# Nanobody mutations at the interface with a DUF7347 protein

The target is a DUF7347 domain-containing protein from a Candidatus Lokiarchaeota archaeon.

Target sequence: MKEDDDIYHSTFVGSHDILDKCILNKEEMDEYLKKTEHIDTKKEHDHLYSVMTNEMRREILKFIDIHARSFDELKEHFQLDDEKLNYHLSMLREMFFLMNTSTGWKATPHGLGFLYHTILK

Starting nanobody, numbered sequentially along its chain: EVQLVESGGGVVQPGGSLRLSCAASGFTISDALLYWYRQAAGIERELIASITPRGSTQYVDSVKGRFTISRDNSENTMYLQMNSLRAEDTGLYYCAALELVWGPAGTYWGQGTLVTVSS

A model of the two together, with the target as the first chain:
């Protein structure tokens, strides 16, 4: 047995565990909170769903998950050219699902909420 | 409707203490990340303390050891205990909350409570 990885992954999926596992550092979280201060989540809900009907954007969010993923890592995994990948990443960033940080692309609490409560449920 | 209402601000002498409260309504704080920010005149709001749903805390260096963030889920309220206050702690103190609801996360902010540290 590889320790208790399966048990740990199971508890890791819970909603408040997801918030504890967000890997945005203090400065990145500060930026996220300030940028989302004026967003009405009820008003944005239908728009977010329509943007996320795209399968590639859903798969990108699933692959990033709770990790930092570089642009090159995303290109290699999805076999996309730069223009197509940048297009999808910019859409995900504009919805506040992702942030491009110095250590890679990371999911925000918006992105993790959608991932675990909508995509993976 | 979601609201965060700060209270407990006031005028205090250097070295004094204050306890700020942030009462939440319209959601339960038990699954939320909670934050305190402060804003001095002419400066952007700065994050000073955070607490996770499981109780893990973080602080900026300027308040570490003097300020304590805490949560009381049964009262749906967050607190900031401020000790050994200094003149540079003067400012508006805001609470903020980040919760996961069905779908995207919800971000909420209070209106602020004023703390003045002066002799």

Nothing here is measured; every structure and every outcome is a computed prediction.

## The CDR loops and the target's helices

Trial 1 changes the binder's proline 53 to alanine in CDR2 and leucine 98 to glycine in CDR3. The modelled interaction gets much weaker. In the starting design, Pro53 rests on target His16 and Leu98 on target Tyr32 and Pro109, whereas the variant has no reliable placement. Glycine probably leaves a hydrophobic gap and loosens the loop, though either mutation could contribute.

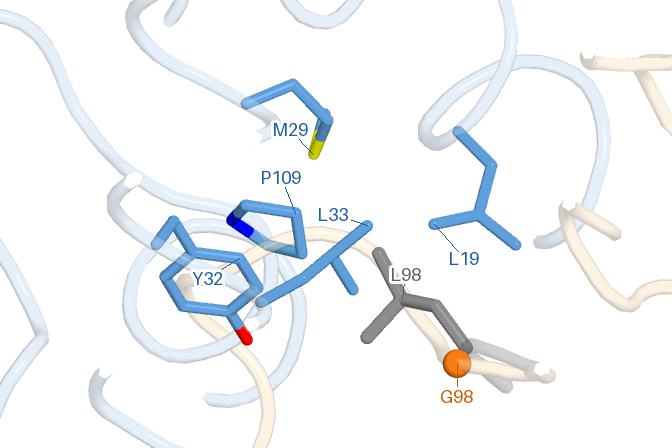
Leucine 98 to glycine, laid onto the earlier pose, with the old side chain gray, the new residue orange and target residues including Tyr32 and Pro109 blue. These views use one predicted model apiece and draw its polar contacts as dashes; the text counts only contacts that most of the models share.

Trial 2 takes arginine 54 to aspartate and glutamine 58 to leucine, both in CDR2, and greatly weakens the modelled interaction. Arg54 forms salt bridges with target Asp17 and Asp20, while Gln58 only grazes target Lys26. The variant's position is uncertain, but repulsion between Asp54 and this acidic patch is a likely cause.

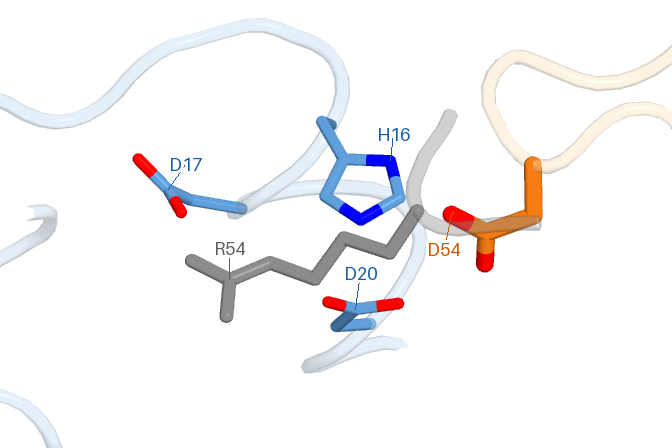
Arginine 54 to aspartate, with target His16, Asp17 and Asp20.

In trial 3, leucine 33 to phenylalanine in CDR1 comes with glycine 103 to threonine in CDR3. The result is a much weaker modelled interaction. Binder Leu33 lies against target Leu19, and Gly103 skims a surface that includes target Tyr49 and Phe114. Both mutations add bulk, but without a dependable structure, crowding is only a guess.

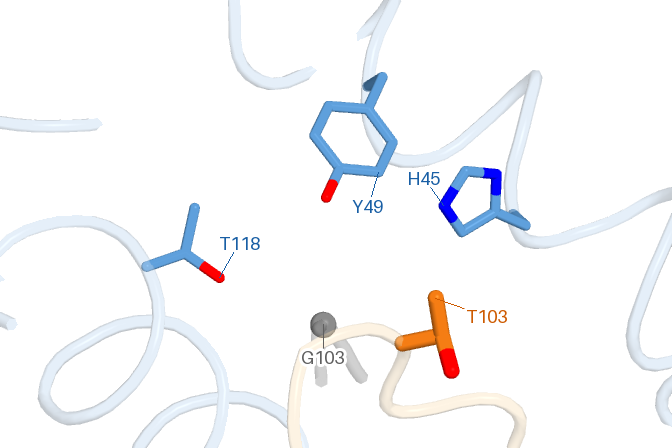
Glycine 103 to threonine, with target His45, Tyr49 and Thr118.

Trial 4 mutates valine 101 to tyrosine and tryptophan 102 to isoleucine in CDR3, and the modelled interaction gets weaker. The backbone of Val101 hydrogen-bonds to target His117, which Trp102 touches lightly. New side chains need not break a backbone bond, and the variant cannot be placed with confidence, so the contacts leave this loss unexplained.

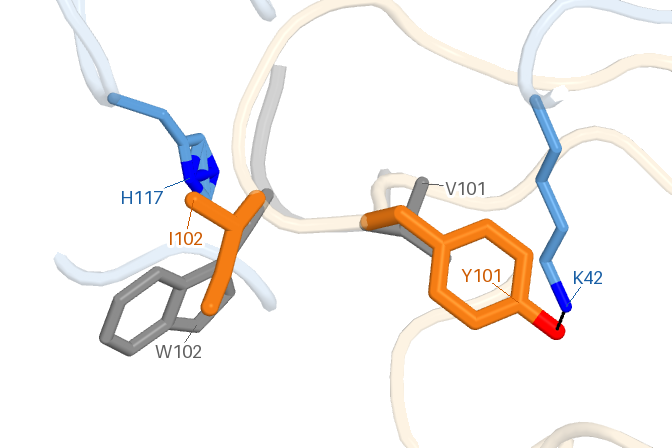
Valine 101 to tyrosine and tryptophan 102 to isoleucine, with target Lys42 and His117.

Trial 5, also in CDR3, pairs leucine 98 to isoleucine with glycine 103 to proline. This weakens the modelled interaction, and no trustworthy pose emerges. Isoleucine keeps the hydrophobic character that suits target Tyr32 and Pro109 but branches nearer the backbone, while proline stiffens a position that had only glancing contacts. Either could alter the loop's shape.

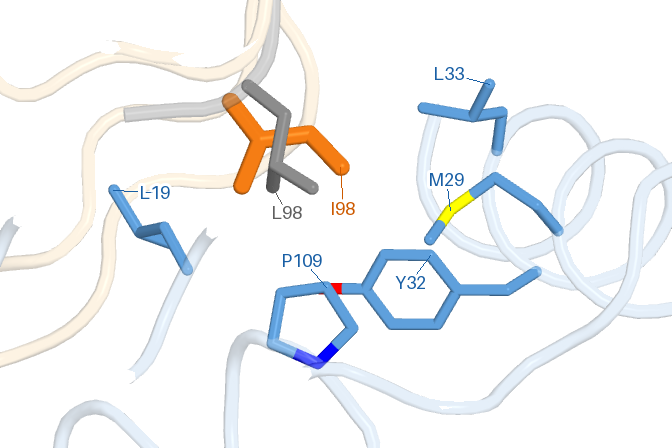
Leucine 98 to isoleucine, with target Leu19, Met29, Tyr32, Leu33 and Pro109.

With aspartate 31 to asparagine and tyrosine 35 to lysine in CDR1, trial 6 gives a far weaker modelled interaction. Asp31 hydrogen-bonds to target His16, and the Tyr35 ring covers target Met29 and Leu33. The new contacts cannot be read reliably, but a charged lysine is plausibly a poor substitute on that nonpolar surface.

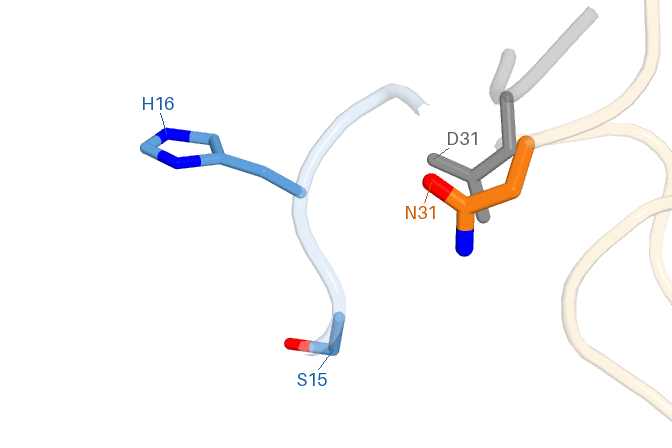
Aspartate 31 to asparagine, with target Ser15 and His16.

Trial 7 combines arginine 54 to lysine with leucine 98 to asparagine. The modelled interaction gets weaker, and the pose becomes uncertain. Lysine preserves the positive charge facing target Asp17 and Asp20, whereas asparagine brings a polar amide to the hydrophobic site at target Tyr32 and Pro109. Chemistry makes Asn98 the likelier cause.

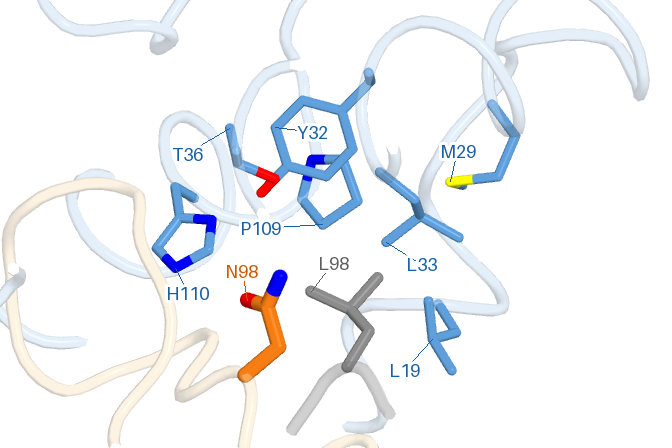
Leucine 98 to asparagine, with target residues including Met29, Tyr32 and Pro109.

Trial 8 changes threonine 52 to asparagine in CDR2 and leucine 98 to aspartate, leaving the modelled interaction much weaker. No convincing complex is predicted. The hydrogen bond from Thr52 to target Asp20 is at risk, and burying a carboxylate against target Tyr32 and Pro109 is probably costly. The starting design is still the parent sequence.

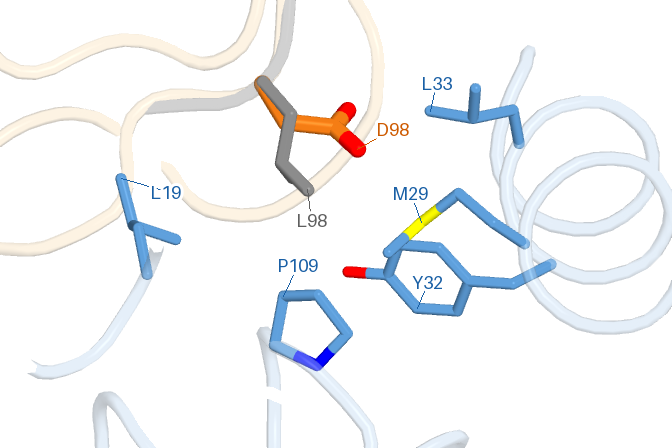
Leucine 98 to aspartate, laid onto the earlier pose, with target residues including Tyr32 and Pro109.

## Around target Asp17, Leu19 and Asp20

Trial 9 takes proline 53 to valine and arginine 54 to lysine, and the modelled interaction gets stronger. Where Pro53 touched target His16, Val53 lies against target Asp20, and the backbones of Val53 and Lys54 both hydrogen-bond to that aspartate. Lys54 keeps the salt bridge to target Asp17 but not the one to Asp20. Proline lacks a backbone NH, so replacing it may help the loop cradle the carboxylate, although alanine here did not offset Gly98 in trial 1. Both mutations enter the parent sequence.

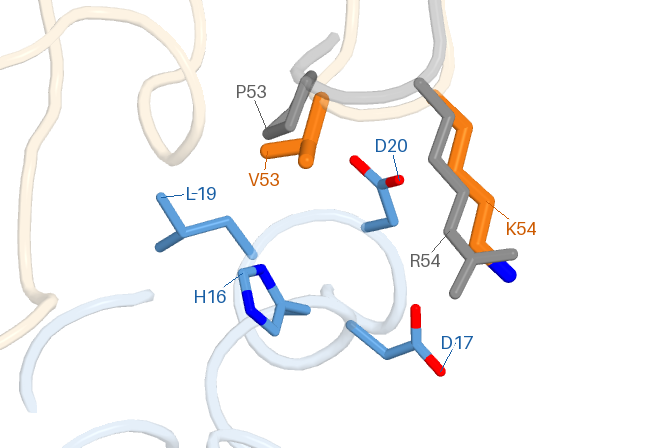
Proline 53 to valine and arginine 54 to lysine, with target His16, Asp17, Leu19 and Asp20.

In trial 10, lysine 54 to arginine accompanies valine 101 to glutamate. Together they strengthen the modelled interaction, and both are carried forward. Arg54 keeps the bonds that lysine made and also presses against target Asp17. Binder position 101 has no stable contact in either the parent sequence or the variant, but Leu98 now reaches target Leu33 and Leu100 reaches target Gly113. The gain may reflect a closer fit in both loops.

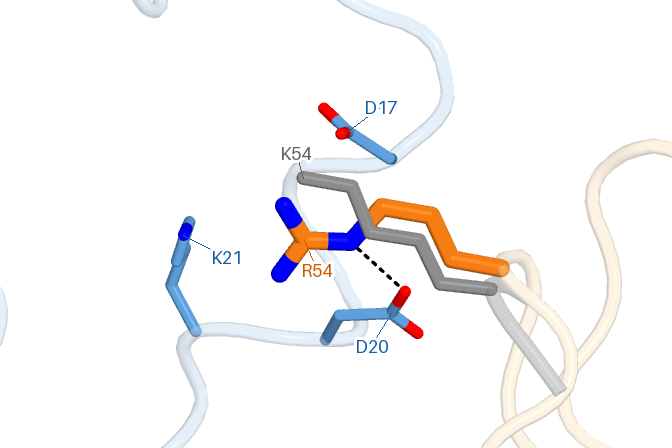
Lysine 54 to arginine, with target Asp17, Asp20 and Lys21.

Trial 11 mutates leucine 33 to phenylalanine and glycine 103 to alanine. The modelled interaction becomes much weaker. Phe33 still meets target Leu19 and extends to Asp20, Ala103 finds target Phe114, and Leu98 loses target Leu33. These contacts hardly explain so large a drop. Phe33 also appears in trial 3, which casts suspicion on the ring, but both trials change position 103 as well.

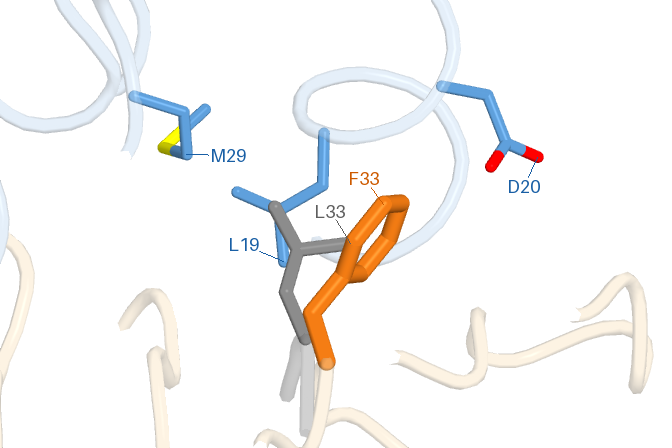
Binder leucine 33 to phenylalanine, with target Leu19, Asp20 and Met29.

Arginine 54 to serine and tyrosine 59 to alanine, the CDR2 mutations of trial 12, weaken the modelled interaction sharply. Ser54 hydrogen-bonds to target Asp20, but the salt bridge and packing with target Asp17 disappear. That loss is the simplest explanation. Binder position 59 has no lasting target contact either way, though its ring might support the nanobody's own structure.

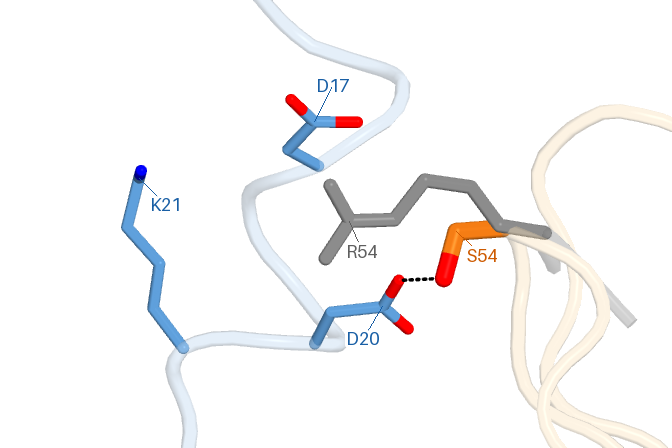
Arginine 54 to serine, with target Asp17, Asp20 and Lys21.

## CDR3 and the neighbouring loops

Trial 13 changes glutamine 58 to glutamate in CDR2 and proline 104 to serine in CDR3, and the modelled interaction stays about the same. Neither residue at position 58 engages the target steadily. Pro104 only brushes target Thr41 and His45, whereas Ser104 hydrogen-bonds to the backbone of target His110. Gly103 gains a backbone bond with target Phe114, but Leu100 leaves target Gly113, so gains and losses may cancel. The parent sequence is unchanged.

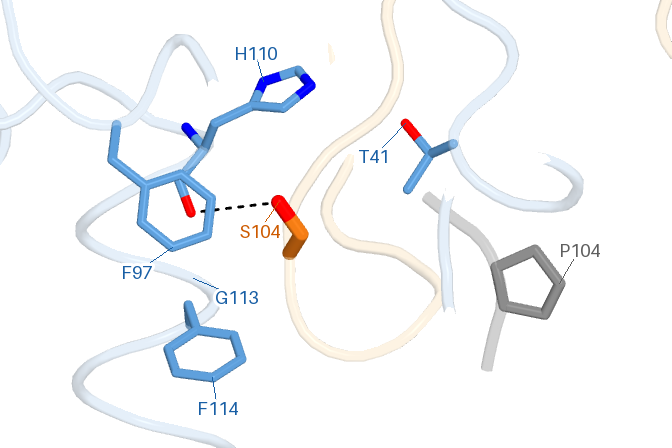
Proline 104 to serine, the old binder laid onto the new pose, with target residues including His110 and Phe114.

Trial 14 pairs arginine 54 to tyrosine with threonine 107 to tryptophan in CDR3. A far weaker modelled interaction follows. Tyr54 trades the target's Asp17 and Asp20 for Ser15. Trp107 keeps a hydrogen bond to target Thr36 but leaves Leu33 for Glu37 and Thr41. The binder shifts: its N-terminus reaches target Lys42, while Tyr35 loses target Met29 and Leu33 and framework Tyr37 loses its hydrogen bond to target Asp30. The new peripheral contacts apparently cannot replace the central ones.

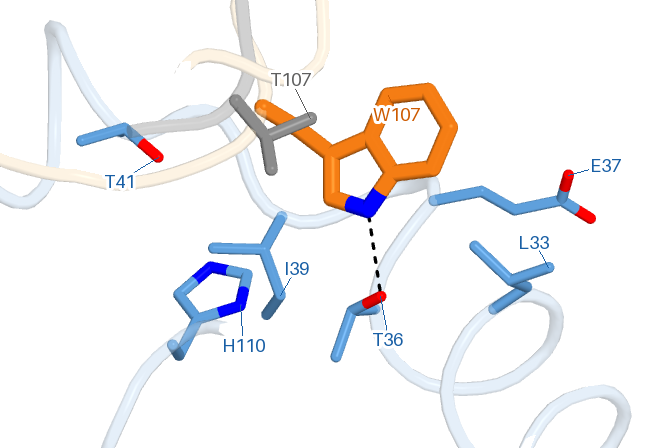
Threonine 107 to tryptophan, the old binder laid onto the new pose, with target residues including Thr36, Glu37 and Thr41.

In trial 15, tryptophan 102 to glycine and glycine 106 to serine leave the modelled interaction essentially unchanged. Gly102 gives up most of the contact that Trp102 had with target His117. Perhaps in compensation, Ser106 turns a faint contact with target Thr41 into a hydrogen bond, and Pro104 settles onto target His110 and Phe114. Neither mutation is kept.

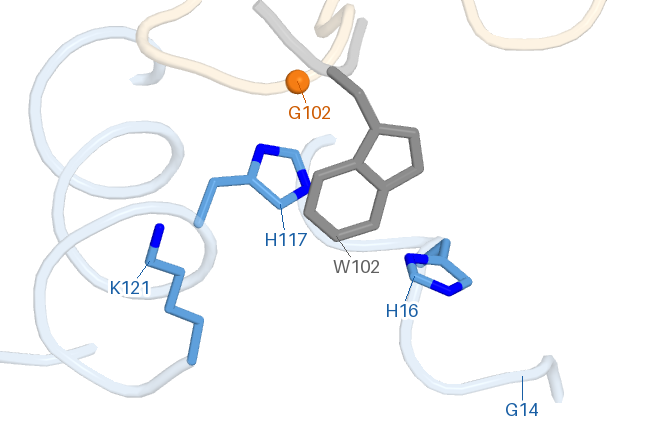
Tryptophan 102 to glycine, with target Gly14, His16, His117 and Lys121.

Trial 16 takes aspartate 31 to leucine and tyrosine 35 to glycine in CDR1. The modelled interaction gets much weaker, with no dependable pose. A leucine side chain cannot hydrogen-bond to target His16, and glycine offers nothing to cover target Met29 and Leu33. As in trial 6, the two positions change together, so their shares of the loss are unknown.

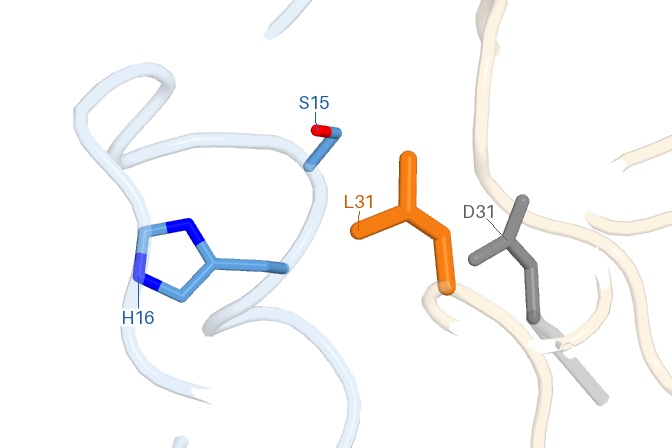
Aspartate 31 to leucine, with target Ser15 and His16.

Trial 17 mutates tyrosine 59 to threonine and threonine 107 to valine, and the modelled interaction holds roughly level. Binder position 59 still makes no stable contact. Val107 lacks the hydroxyl that bonded to target Thr36 but fits against target Tyr32, Leu33 and Thr36, while Tyr37 loses its packing on target Asp30. Size may matter more than polarity at position 107. The parent sequence stays as it is.

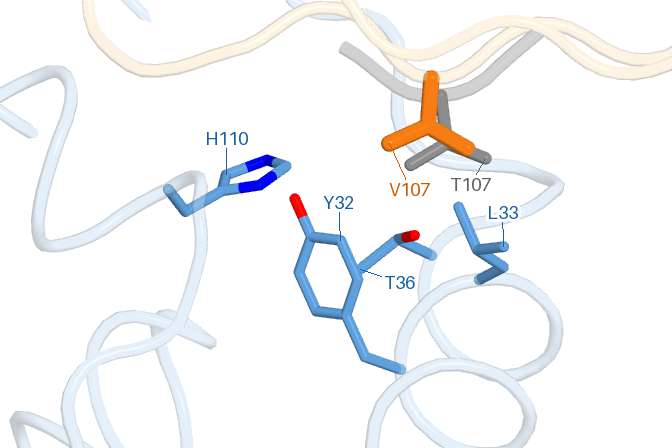
Threonine 107 to valine, with target Tyr32, Leu33, Thr36 and His110.

Trial 18 combines leucine 98 to valine with glycine 103 to tyrosine. The modelled interaction gets much stronger, and the variant becomes the parent sequence. Val98 retains target Tyr32, Leu33 and Pro109 and exchanges Met29 for Leu19. Where Gly103 had no stable partner, Tyr103 nestles among target Tyr8, His45, Tyr49 and Phe114 and pairs its backbone with that of Tyr8. Glu101 now hydrogen-bonds to target His9 and makes a backbone bond with target Ser10.

The tyrosine plausibly fills an aromatic pocket and aligns CDR3 with the target's N-terminal loop, which threonine, proline and alanine may be too small to do. Neither mutation is tested alone, however, so the credit belongs to the pair.

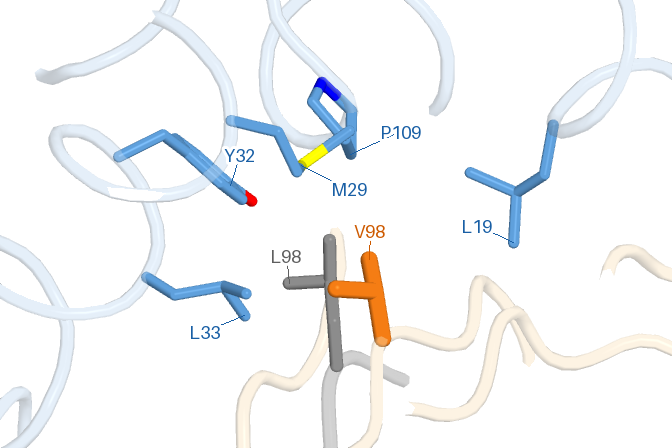
Leucine 98 to valine, with target Leu19, Met29, Tyr32, Leu33 and Pro109.

With glutamate 101 to proline and tryptophan 102 to glycine, trial 19 makes the modelled interaction far weaker. In the parent sequence, Glu101 holds target His9 and Ser10, and Trp102 lies on target Tyr8 and His9. Neither replacement keeps these contacts. Tyr103 also loses target Tyr8 and Val98 loses target Tyr32, although Pro104 gains target Thr41 and His45. Gly102 was tolerated in trial 15, so proline's missing backbone NH may be responsible, or Trp102 may matter more now that it meets the target's loop.

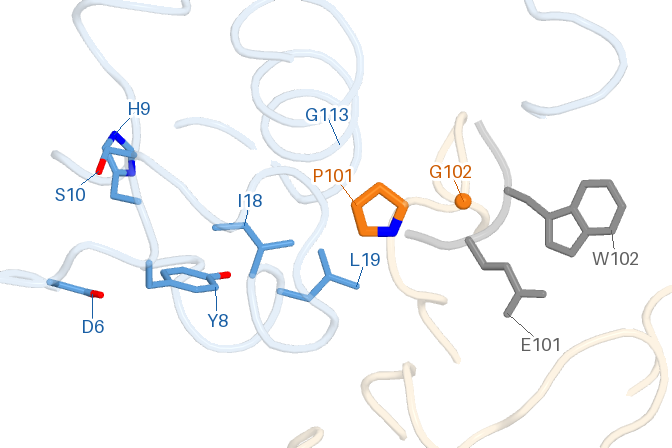
Glutamate 101 to proline and tryptophan 102 to glycine, with target residues including Tyr8, His9 and Ser10.

## The whole interface

The best design is that of trial 18, with a confidently predicted interface and a modelled interaction much stronger than at the start. Its net mutations are proline 53 to valine, leucine 98 to valine, valine 101 to glutamate and glycine 103 to tyrosine.

Final sequence: EVQLVESGGGVVQPGGSLRLSCAASGFTISDALLYWYRQAAGIERELIASITVRGSTQYVDSVKGRFTISRDNSENTMYLQMNSLRAEDTGLYYCAAVELEWYPAGTYWGQGTLVTVSS

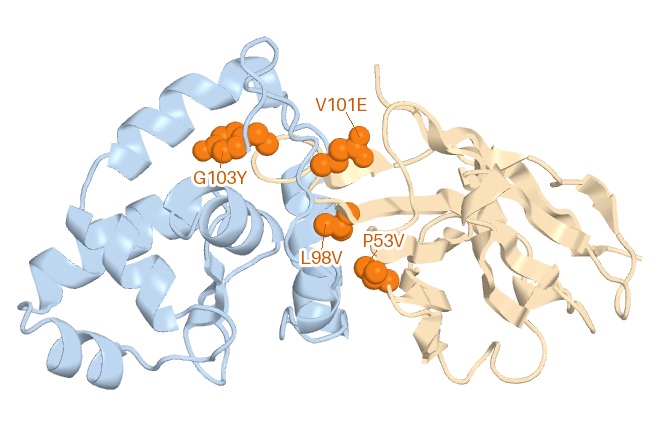
The final complex, with the target pale blue, the binder pale orange and side chains that differ from the start as orange spheres.

In CDR3, the predictions favor a compact hydrophobic residue at 98 together with tyrosine at 103, facing the target's aromatic pocket. Glu101 and Trp102 run along target Tyr8 to Ser10, Leu100 covers target Ile18 and Leu19, and threonine or valine suits position 107. In CDR2, they favor valine at 53 and a positive residue at 54, with the backbone bonding to target Asp20 and the charge meeting target Asp17.

The favored design also retains binder Leu33 against target Leu19 and Tyr35 over target Met29 and Leu33. Framework Tyr37, Arg45, Leu47 and Trp109 line the target helix from Lys26 to Glu37, though no trial mutates them.

Since all mutations come in pairs, what to avoid is an inference. The predictions disfavor glycine or polar residues at 98, acidic or uncharged residues at 54, large rings at 33 or 107, and replacing 31 and 35, or 101 and 102, together.